An exposed β-strand poses two chemical problems for a binder: its backbone offers hydrogen bonds that demand precise alignment, and its side chains mix charge with grease. The site here, on the tol-pal system-associated acyl-CoA thioesterase from Terasakiella, is such a strand, with a helix and loops nearby. All structures and binding effects below come from a prediction model, not from experiments.

The target: MTEGRMDGETFIFPIRIYYEDTDSGEIVYYANYLKFAERARTEFLRHFNIKQSELLENDRIAFAVRRAEADYRKPAKLDDLLHVHTRLSKLGGASLEMEQVIKRDEETLVSVKVKVACIHLEGRPVPIPTAVRNVFNDMLGKKDGK

The starting 84-residue minibinder: GEEEAEEYIERLDELQDEIDEVAERGDDDEEHNELVREFVELAEEFKSRFPDNVEIEYYPDGTVVVYIFVNGTFYQYVVPFLNQ

Backbone model:
């Protein structure tokens, strides 16, 4: 089980394509690319010690997708090794935006833009917790200011 | 055509940005919900014009999800009415 790694500002997470991801062993179902992207976002947060289950239990908050945009260029196939490249592109008060590119080697297969909101379980958007915000600010501030 | 669909998407993006700004301030549930109503009305207009490209889901908790597939690009919007 290969874990993700940072390369500069980009988190890179590997995903192997199995039969279950494909239409009868041929190409990957469109919906599965969004699942790959979600998994990569989860591992990105985990890499920085942000565990969504702990936010849910301790703070009664969750990150929820508000908007997603996916551009499907080329299909992945059975046995492909894909890499999901994820970077934080914007940090708001109660939301964040990420850009994700799903690649096979150097070939871009799918591009995803996503906006995620921080919400309280009772349904209201709430500010991103300070500890989490500080992690994200350090990533953006260090790169932008220097 | 596809240019008209992209104009609807731009307008939906603008409304979602306004909704998110009001939600972040957290001080006016009525303003928030009025913007969500405007968003939903626009999404329904879009669906009436492009029925094969737009789906809208309404959830009991007041969440509305809009799915759009145009010219190889998939869009998803999630807008919640606040609990009131």
């Amino acid at each position: 089980m290969t874990e993700g790694r940072m390369d500069g500002e980009t988190f890179i997470f590997p995903i192997r394509i199995y039969y279950e991801d494909t239409d009868s062993g041929e190409i990957v179902y469109y919906a599965n690319y969004l699942k790959f992207a979600e998994r990569a976002r989860t591992e990105f947060l985990r890499h920085f010690n942000i565990k969504q289950s702990e936010l849910l239990e301790n703070d009664r908050i969750a990150f929820a997708v508000r908007r997603a945009e996916a551009d499907y260029r080329k299909p992945a196939k059975l046995d492909d090794l894909l890499h999901v490249h994820t970077r934080l592109s914007k940090l708001g008060g109660a939301s964040l935006e990420m850009e994700q590119v799903i690649k096979r080697d150097e070939e871009t297969l799918v591009s995803v833009k996503v906006k995620v909101a921080c919400i309280h379980l009772e349904g209201r958007p709430v500010p991103i917790p300070t500890a989490v915000r500080n992690v994200f600010n350090d990533m953006l501030g260090k790169k932008d200011g220097k | 055509g596809e240019e008209e669909a992209e104009e609807y998407i731009e307008r939906l993006d603008e409304l979602q940005d306004e909704i998110d700004e009001v939600a972040e301030r957290g001080d006016d549930d009525e303003e928030h919900n009025e913007l969500v109503r405007e968003f939903v009305e626009l999404a329904e207009e879009f669906k009436s014009r492009f029925p094969d490209n737009v789906e809208i889901e309404y959830y009991p908790d007041g969440t509305v999800v809009v799915y759009i597939f145009v010219n190889g690009t998939f869009y998803q919007y999630v807008v919640p009415f606040l609990n009131q």

The binder's third strand pairs with the target's backbone at R66, A68 and A70, while its helices bring acidic side chains to the target's R67, K115 and R124. Each variant is compared with the parent, the best design so far. Swaps are always in the binder.

We begin with Q76→F + L82→E. Q76, on the pairing strand, makes a backbone hydrogen bond to target A68, and L82, in the tail, grazes target G123 and R124. If these swaps go ahead, the parent is predicted to remain the better binder. F76 keeps the bond and packs against target V65 and A68, but E82 finds no lasting partner. The ring may be too bulky, or the tail may miss its hydrophobic residue.

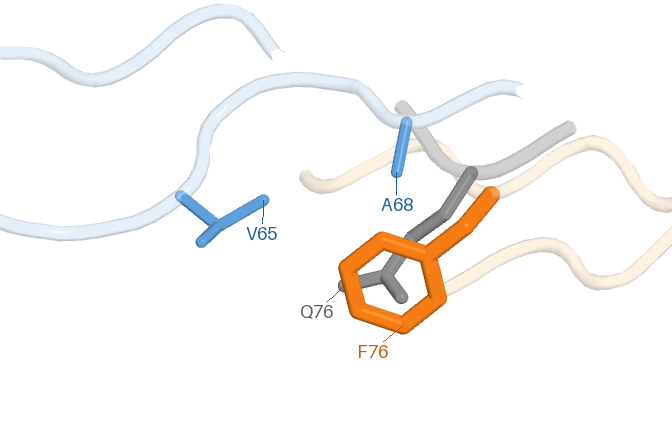
Q76→F beside target V65 and A68, with the old side chain gray, the new one orange and target residues blue. Dashes in these pictures mark polar contacts in a single prediction; the description keeps to bonds found in a majority of the models.

Y75→G removes a strand side chain that rests on target E69. The predicted outcome, relative to the parent, is a large loss. The model can no longer place the binder with confidence. Glycine offers no packing surface and loosens the backbone, which probably undermines the pairing strand.

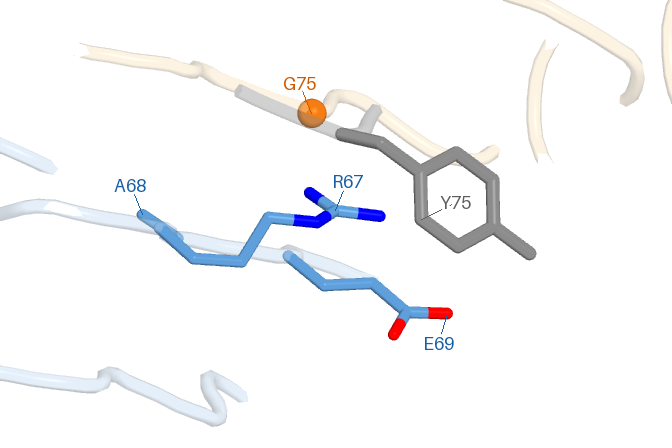
Y75→G with target R67, A68 and E69.

In I9→Y + D20→N + L82→Y, the first helix's I9 brushes target R67, D20 forms a salt bridge with target K115, and L82 lightly meets the target's G123 and R124. From what the model says, the trio likely diminishes binding. Y9 hydrogen-bonds to target R67, and both Y82 and binder N83 engage target R124, but N20 hardly reaches K115. The lost charge pair may outweigh the additions.

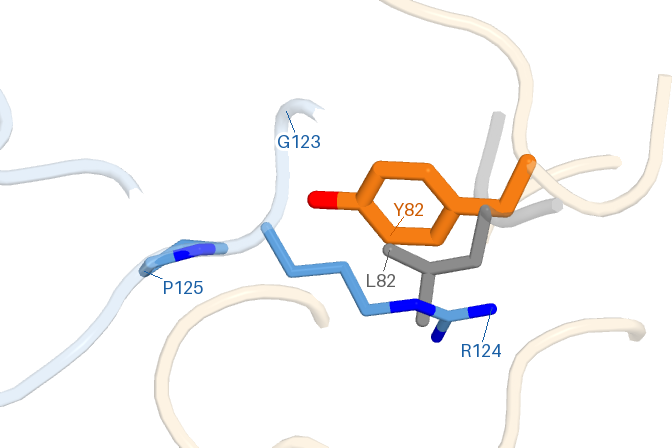
L82→Y with target G123, R124 and P125.

A23→I + F69→Y + F74→I changes three packing residues. A23 sits on target P125, F69 of the second strand on target Y72, and F74 on target L34 and Y72. The predicted effect is weaker binding. I23 stays on P125, while Y69 shifts to target Y30. I74 touches target Y30 and Y72 but loses L34, one plausible cost among three changes.

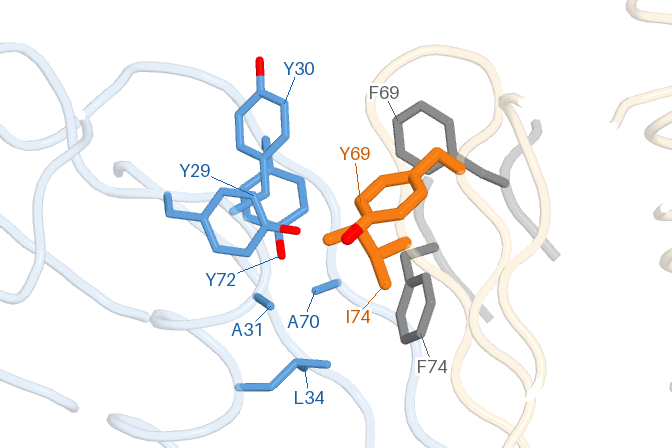
F74→I and F69→Y with target Y29, Y30, A31, L34, A70 and Y72.

F69→Y + Y75→L alters the rings lying against target Y72 and E69, respectively. With these swaps, the variant is expected to roughly match the parent. Y69 only skims Y72, and L75 takes over the packing on E69. Position 75 apparently can do without a ring if enough side chain remains.

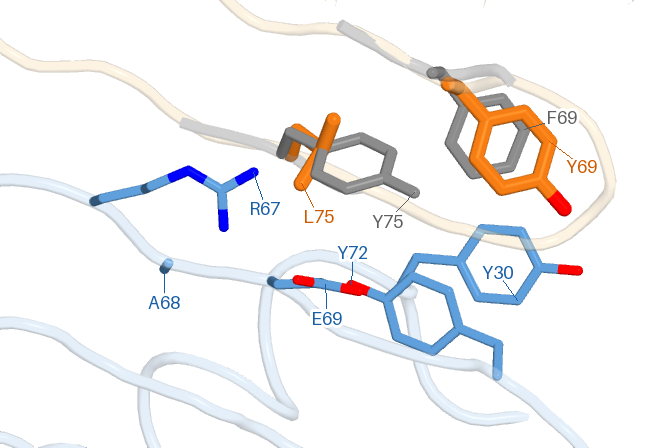
Y75→L and F69→Y with target Y30, R67, A68, E69 and Y72.

E24→L replaces a first-helix glutamate that leans on target A94. The computed result is a wash. Leucine makes only a glancing contact with A94, suggesting that neither the charge nor close packing here contributes much in this parent.

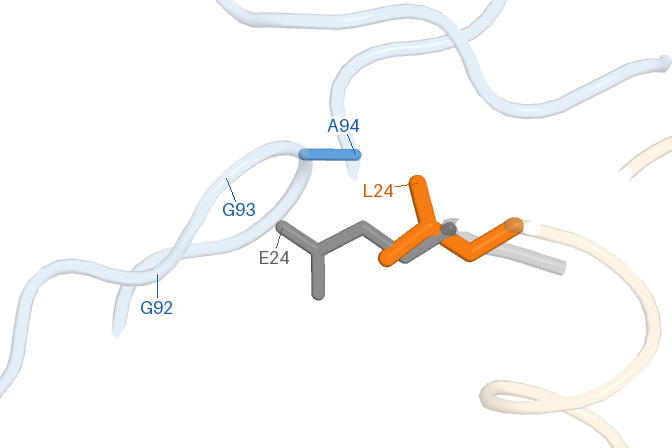
E24→L with target G92, G93 and A94.

Q76→H + L82→E + N83→K changes the residue paired with target A68 and two tail residues that graze target R124. The model indicates that binding likely suffers badly. No reliable docked arrangement emerges, so contacts cannot explain the result. Histidine may suit the nonpolar surface around A68 poorly, and lysine could repel R124.

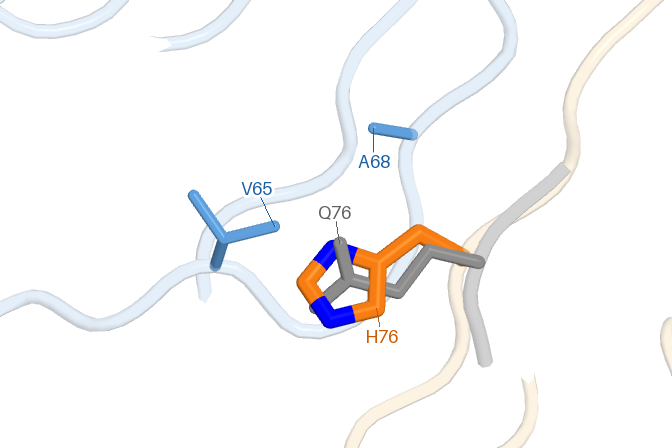
Q76→H with target V65 and A68.

In P80→H + L82→M, P80 ends the pairing strand against target R66, and L82 is loosely beside target G123 and R124. Binding is predicted to get weaker. M82 settles onto both residues, but H80 leaves R66 and just brushes target E122 and G123. Binder Q16 also loses its hydrogen bond to the R66 backbone, so looser contact around that arginine may be responsible.

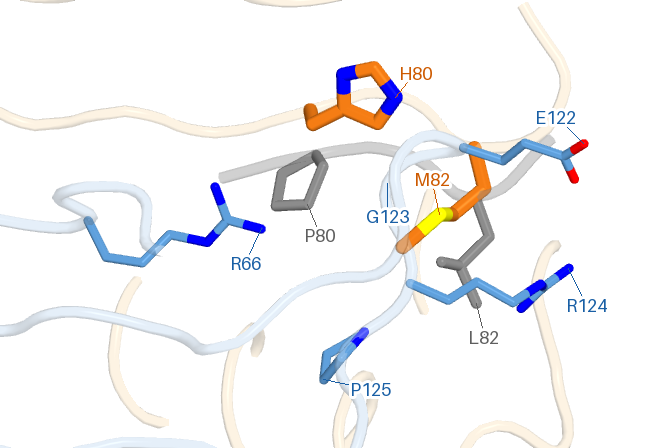
L82→M and P80→H with target R66, E122, G123, R124 and P125.

D17→N + T73→I + V78→T spans helix and strand. D17 pairs with target K115, T73 lies on target E69, and V78 covers target V65 and R66. Should these go ahead, the parent is predicted to be by far the better binder. I73 keeps its contact, but N17 gives up the salt bridge, T78 loses V65, and binder Q16's bond to R66 disappears. Shedding both a charge pair and a hydrophobic contact probably adds up.

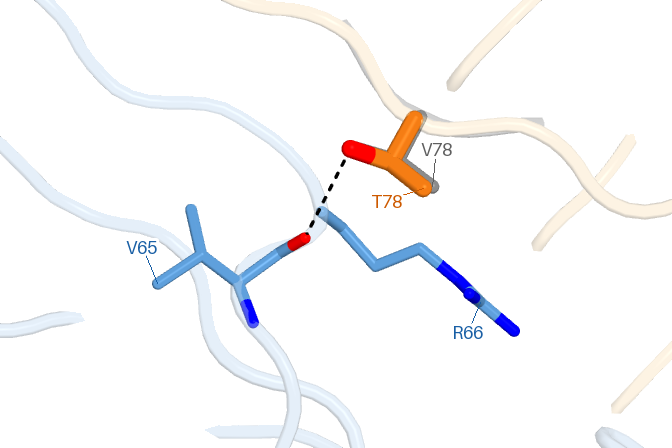
V78→T with target V65 and R66.

Q76→L + L82→F revisits the backbone partner of target A68 and the tail residue skirting target G123 and R124. Against the parent, the predicted outcome is a gain. L76 keeps the backbone bond and packs on A68, F82 lies against R124, and binder E24 picks up target P125. Leucine plausibly fits beside the small alanine, and a ring can cover arginine's flat surface, though neither swap is tested alone. This variant becomes the parent.

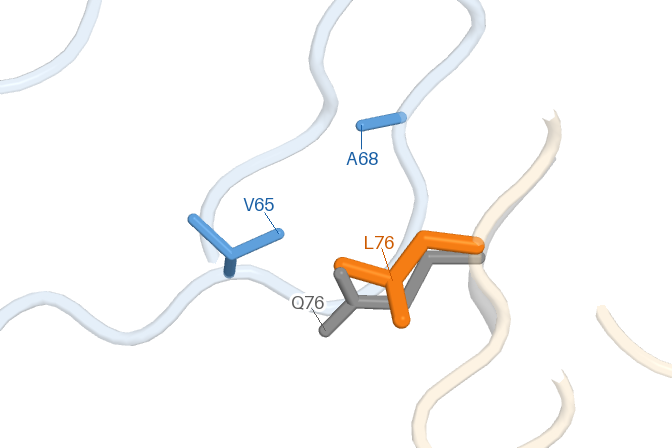
Q76→L with target V65 and A68.

Q16→N shortens a first-helix side chain that, in the new parent, hardly touches target R66. According to the model, it likely enhances binding. N16 hydrogen-bonds to R66, and binder D20 gains a salt bridge to it. Binder V78 trades its packing on R66 for another hydrogen bond. The shorter amide seems to let polar partners gather around the arginine, and it is carried forward.

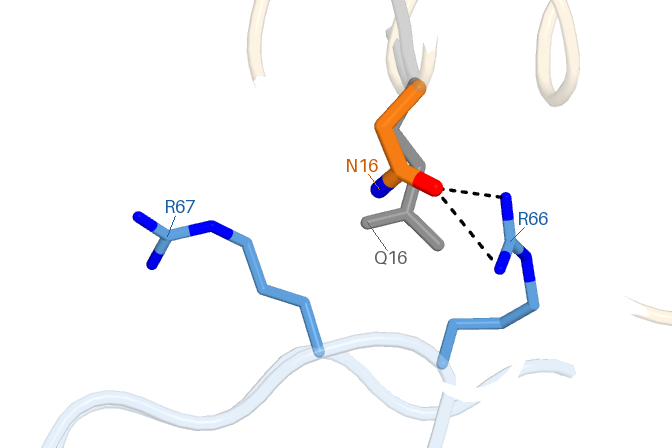
Q16→N with target R66 and R67.

F74→Y + F82→V changes the ring on target L34 and Y72 and the ring on target R124. The expected effect is that binding weakens. Y74 retains the same contacts, whereas V82 has no consistent partner. Valine is probably too short to cover R124, although the added hydroxyl at 74 could also carry a cost.

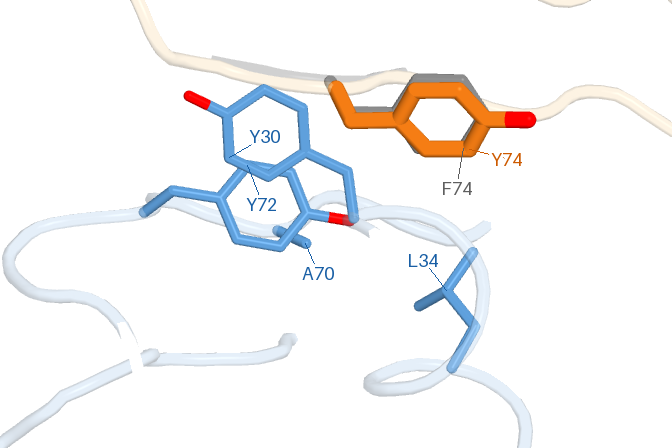
F74→Y with target Y30, L34, A70 and Y72.

F74→W alone enlarges the ring that meets target L34 and Y72. If it goes ahead, the parent should still bind better, by the model's estimate. W74 keeps the backbone bond to target A70 and the packing on Y72, but loses L34. The indole is probably too large to settle between them.

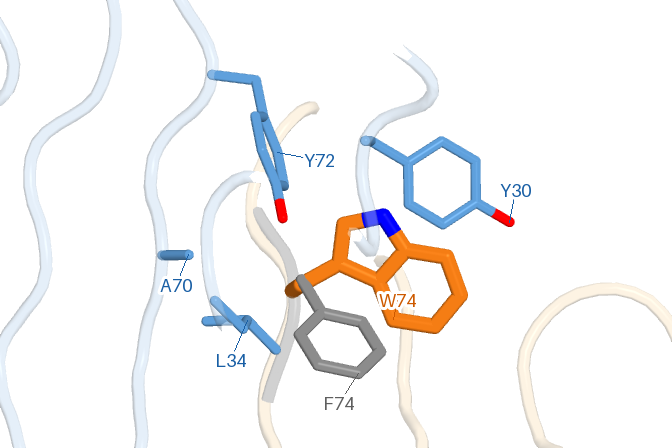
F74→W with target Y30, L34, A70 and Y72.

Next is E24→Q + D29→M + Y75→H. E24 now touches target A94 and P125 and hydrogen-bonds to target S95. D29, on the second helix, pairs with target R124, and Y75 rests on target E69. The predicted outcome is a loss. H75 and binder Y77 gain hydrogen bonds to target R67, but Q24 keeps only A94 and M29 disengages. Since position 24 tolerated leucine earlier, the missing R124 salt bridge is a reasonable suspect.

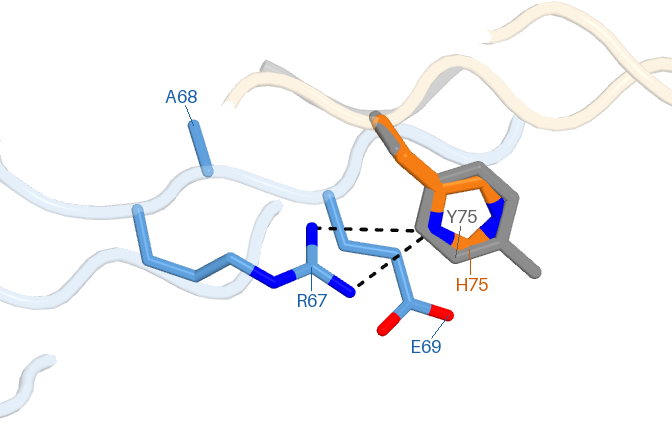
Y75→H with target R67, A68 and E69.

P80→R replaces a proline that by now only skims target R66. From the model's account, it likely has no real effect on binding. R80 packs against target G123, apparently too modest a contact to matter alone. The parent keeps its proline.

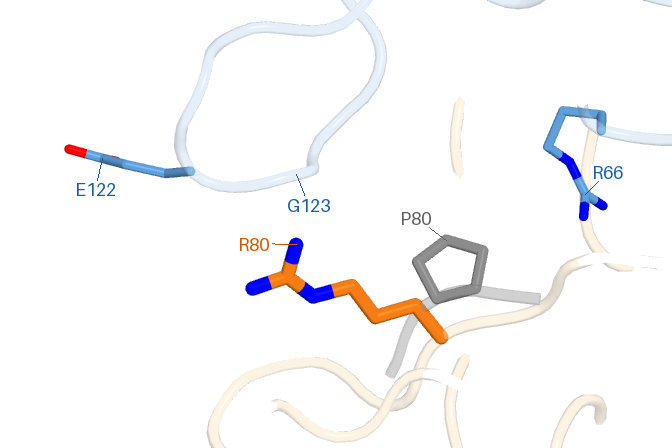
P80→R with target R66, E122 and G123.

F69→M + F74→L + P80→R combines that swap with changes to both rings on target Y72, of which F74 also meets target L34. The predicted effect is stronger binding. M69 spans target Y30 and Y72, and L74 preserves L34, Y72 and the backbone bond to target A70. R80 hydrogen-bonds to the backbone of target E122, and both it and binder F82 pack on target G123. Because P80→R was neutral alone, the flexible hydrophobic pair may be fitting better than the rings did, or the three may cooperate. All are kept.

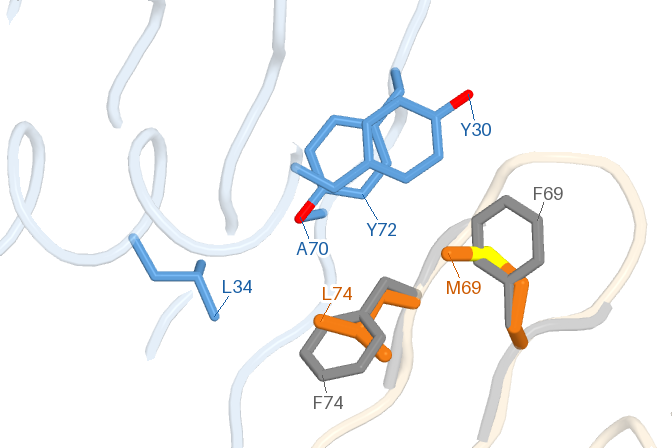
F74→L and F69→M with target Y30, L34, A70 and Y72.

The best design therefore carries Q16→N + F69→M + F74→L + Q76→L + P80→R + L82→F. It has a confidently modelled interface and is predicted to bind far better than the start.

Its sequence: GEEEAEEYIERLDELNDEIDEVAERGDDDEEHNELVREFVELAEEFKSRFPDNVEIEYYPDGTVVVYIMVNGTLYLYVVRFFNQ

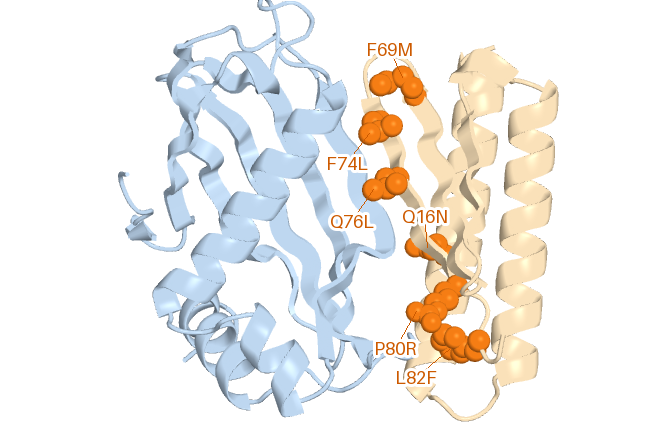
The final complex, target pale blue and binder pale orange, with side chains that differ from the start as orange spheres.

For this target, the predictions favor a binder strand whose positions 74, 76 and 78 pair with the target backbone at A70, A68 and R66. They favor moderate hydrophobic side chains there: leucine at 74 reaching target L34 and Y72, leucine at 76 over target A68, and valine at 78 on target V65. Methionine at 69 extends the packing to target Y30, and position 75 wants a substantial side chain on target E69.

Around that strand, the predictions favor partners for the target's basic residues: binder D13 for R67, N16 for R66, D20 for R66 and K115, and D29 and F82 for R124. They argue most clearly against glycine at 75 and tryptophan at 74. With less certainty, since the swaps came in groups, they also discourage neutralizing the interface aspartates, putting a ring at 76 or threonine at 78, and placing a small or acidic residue at 82.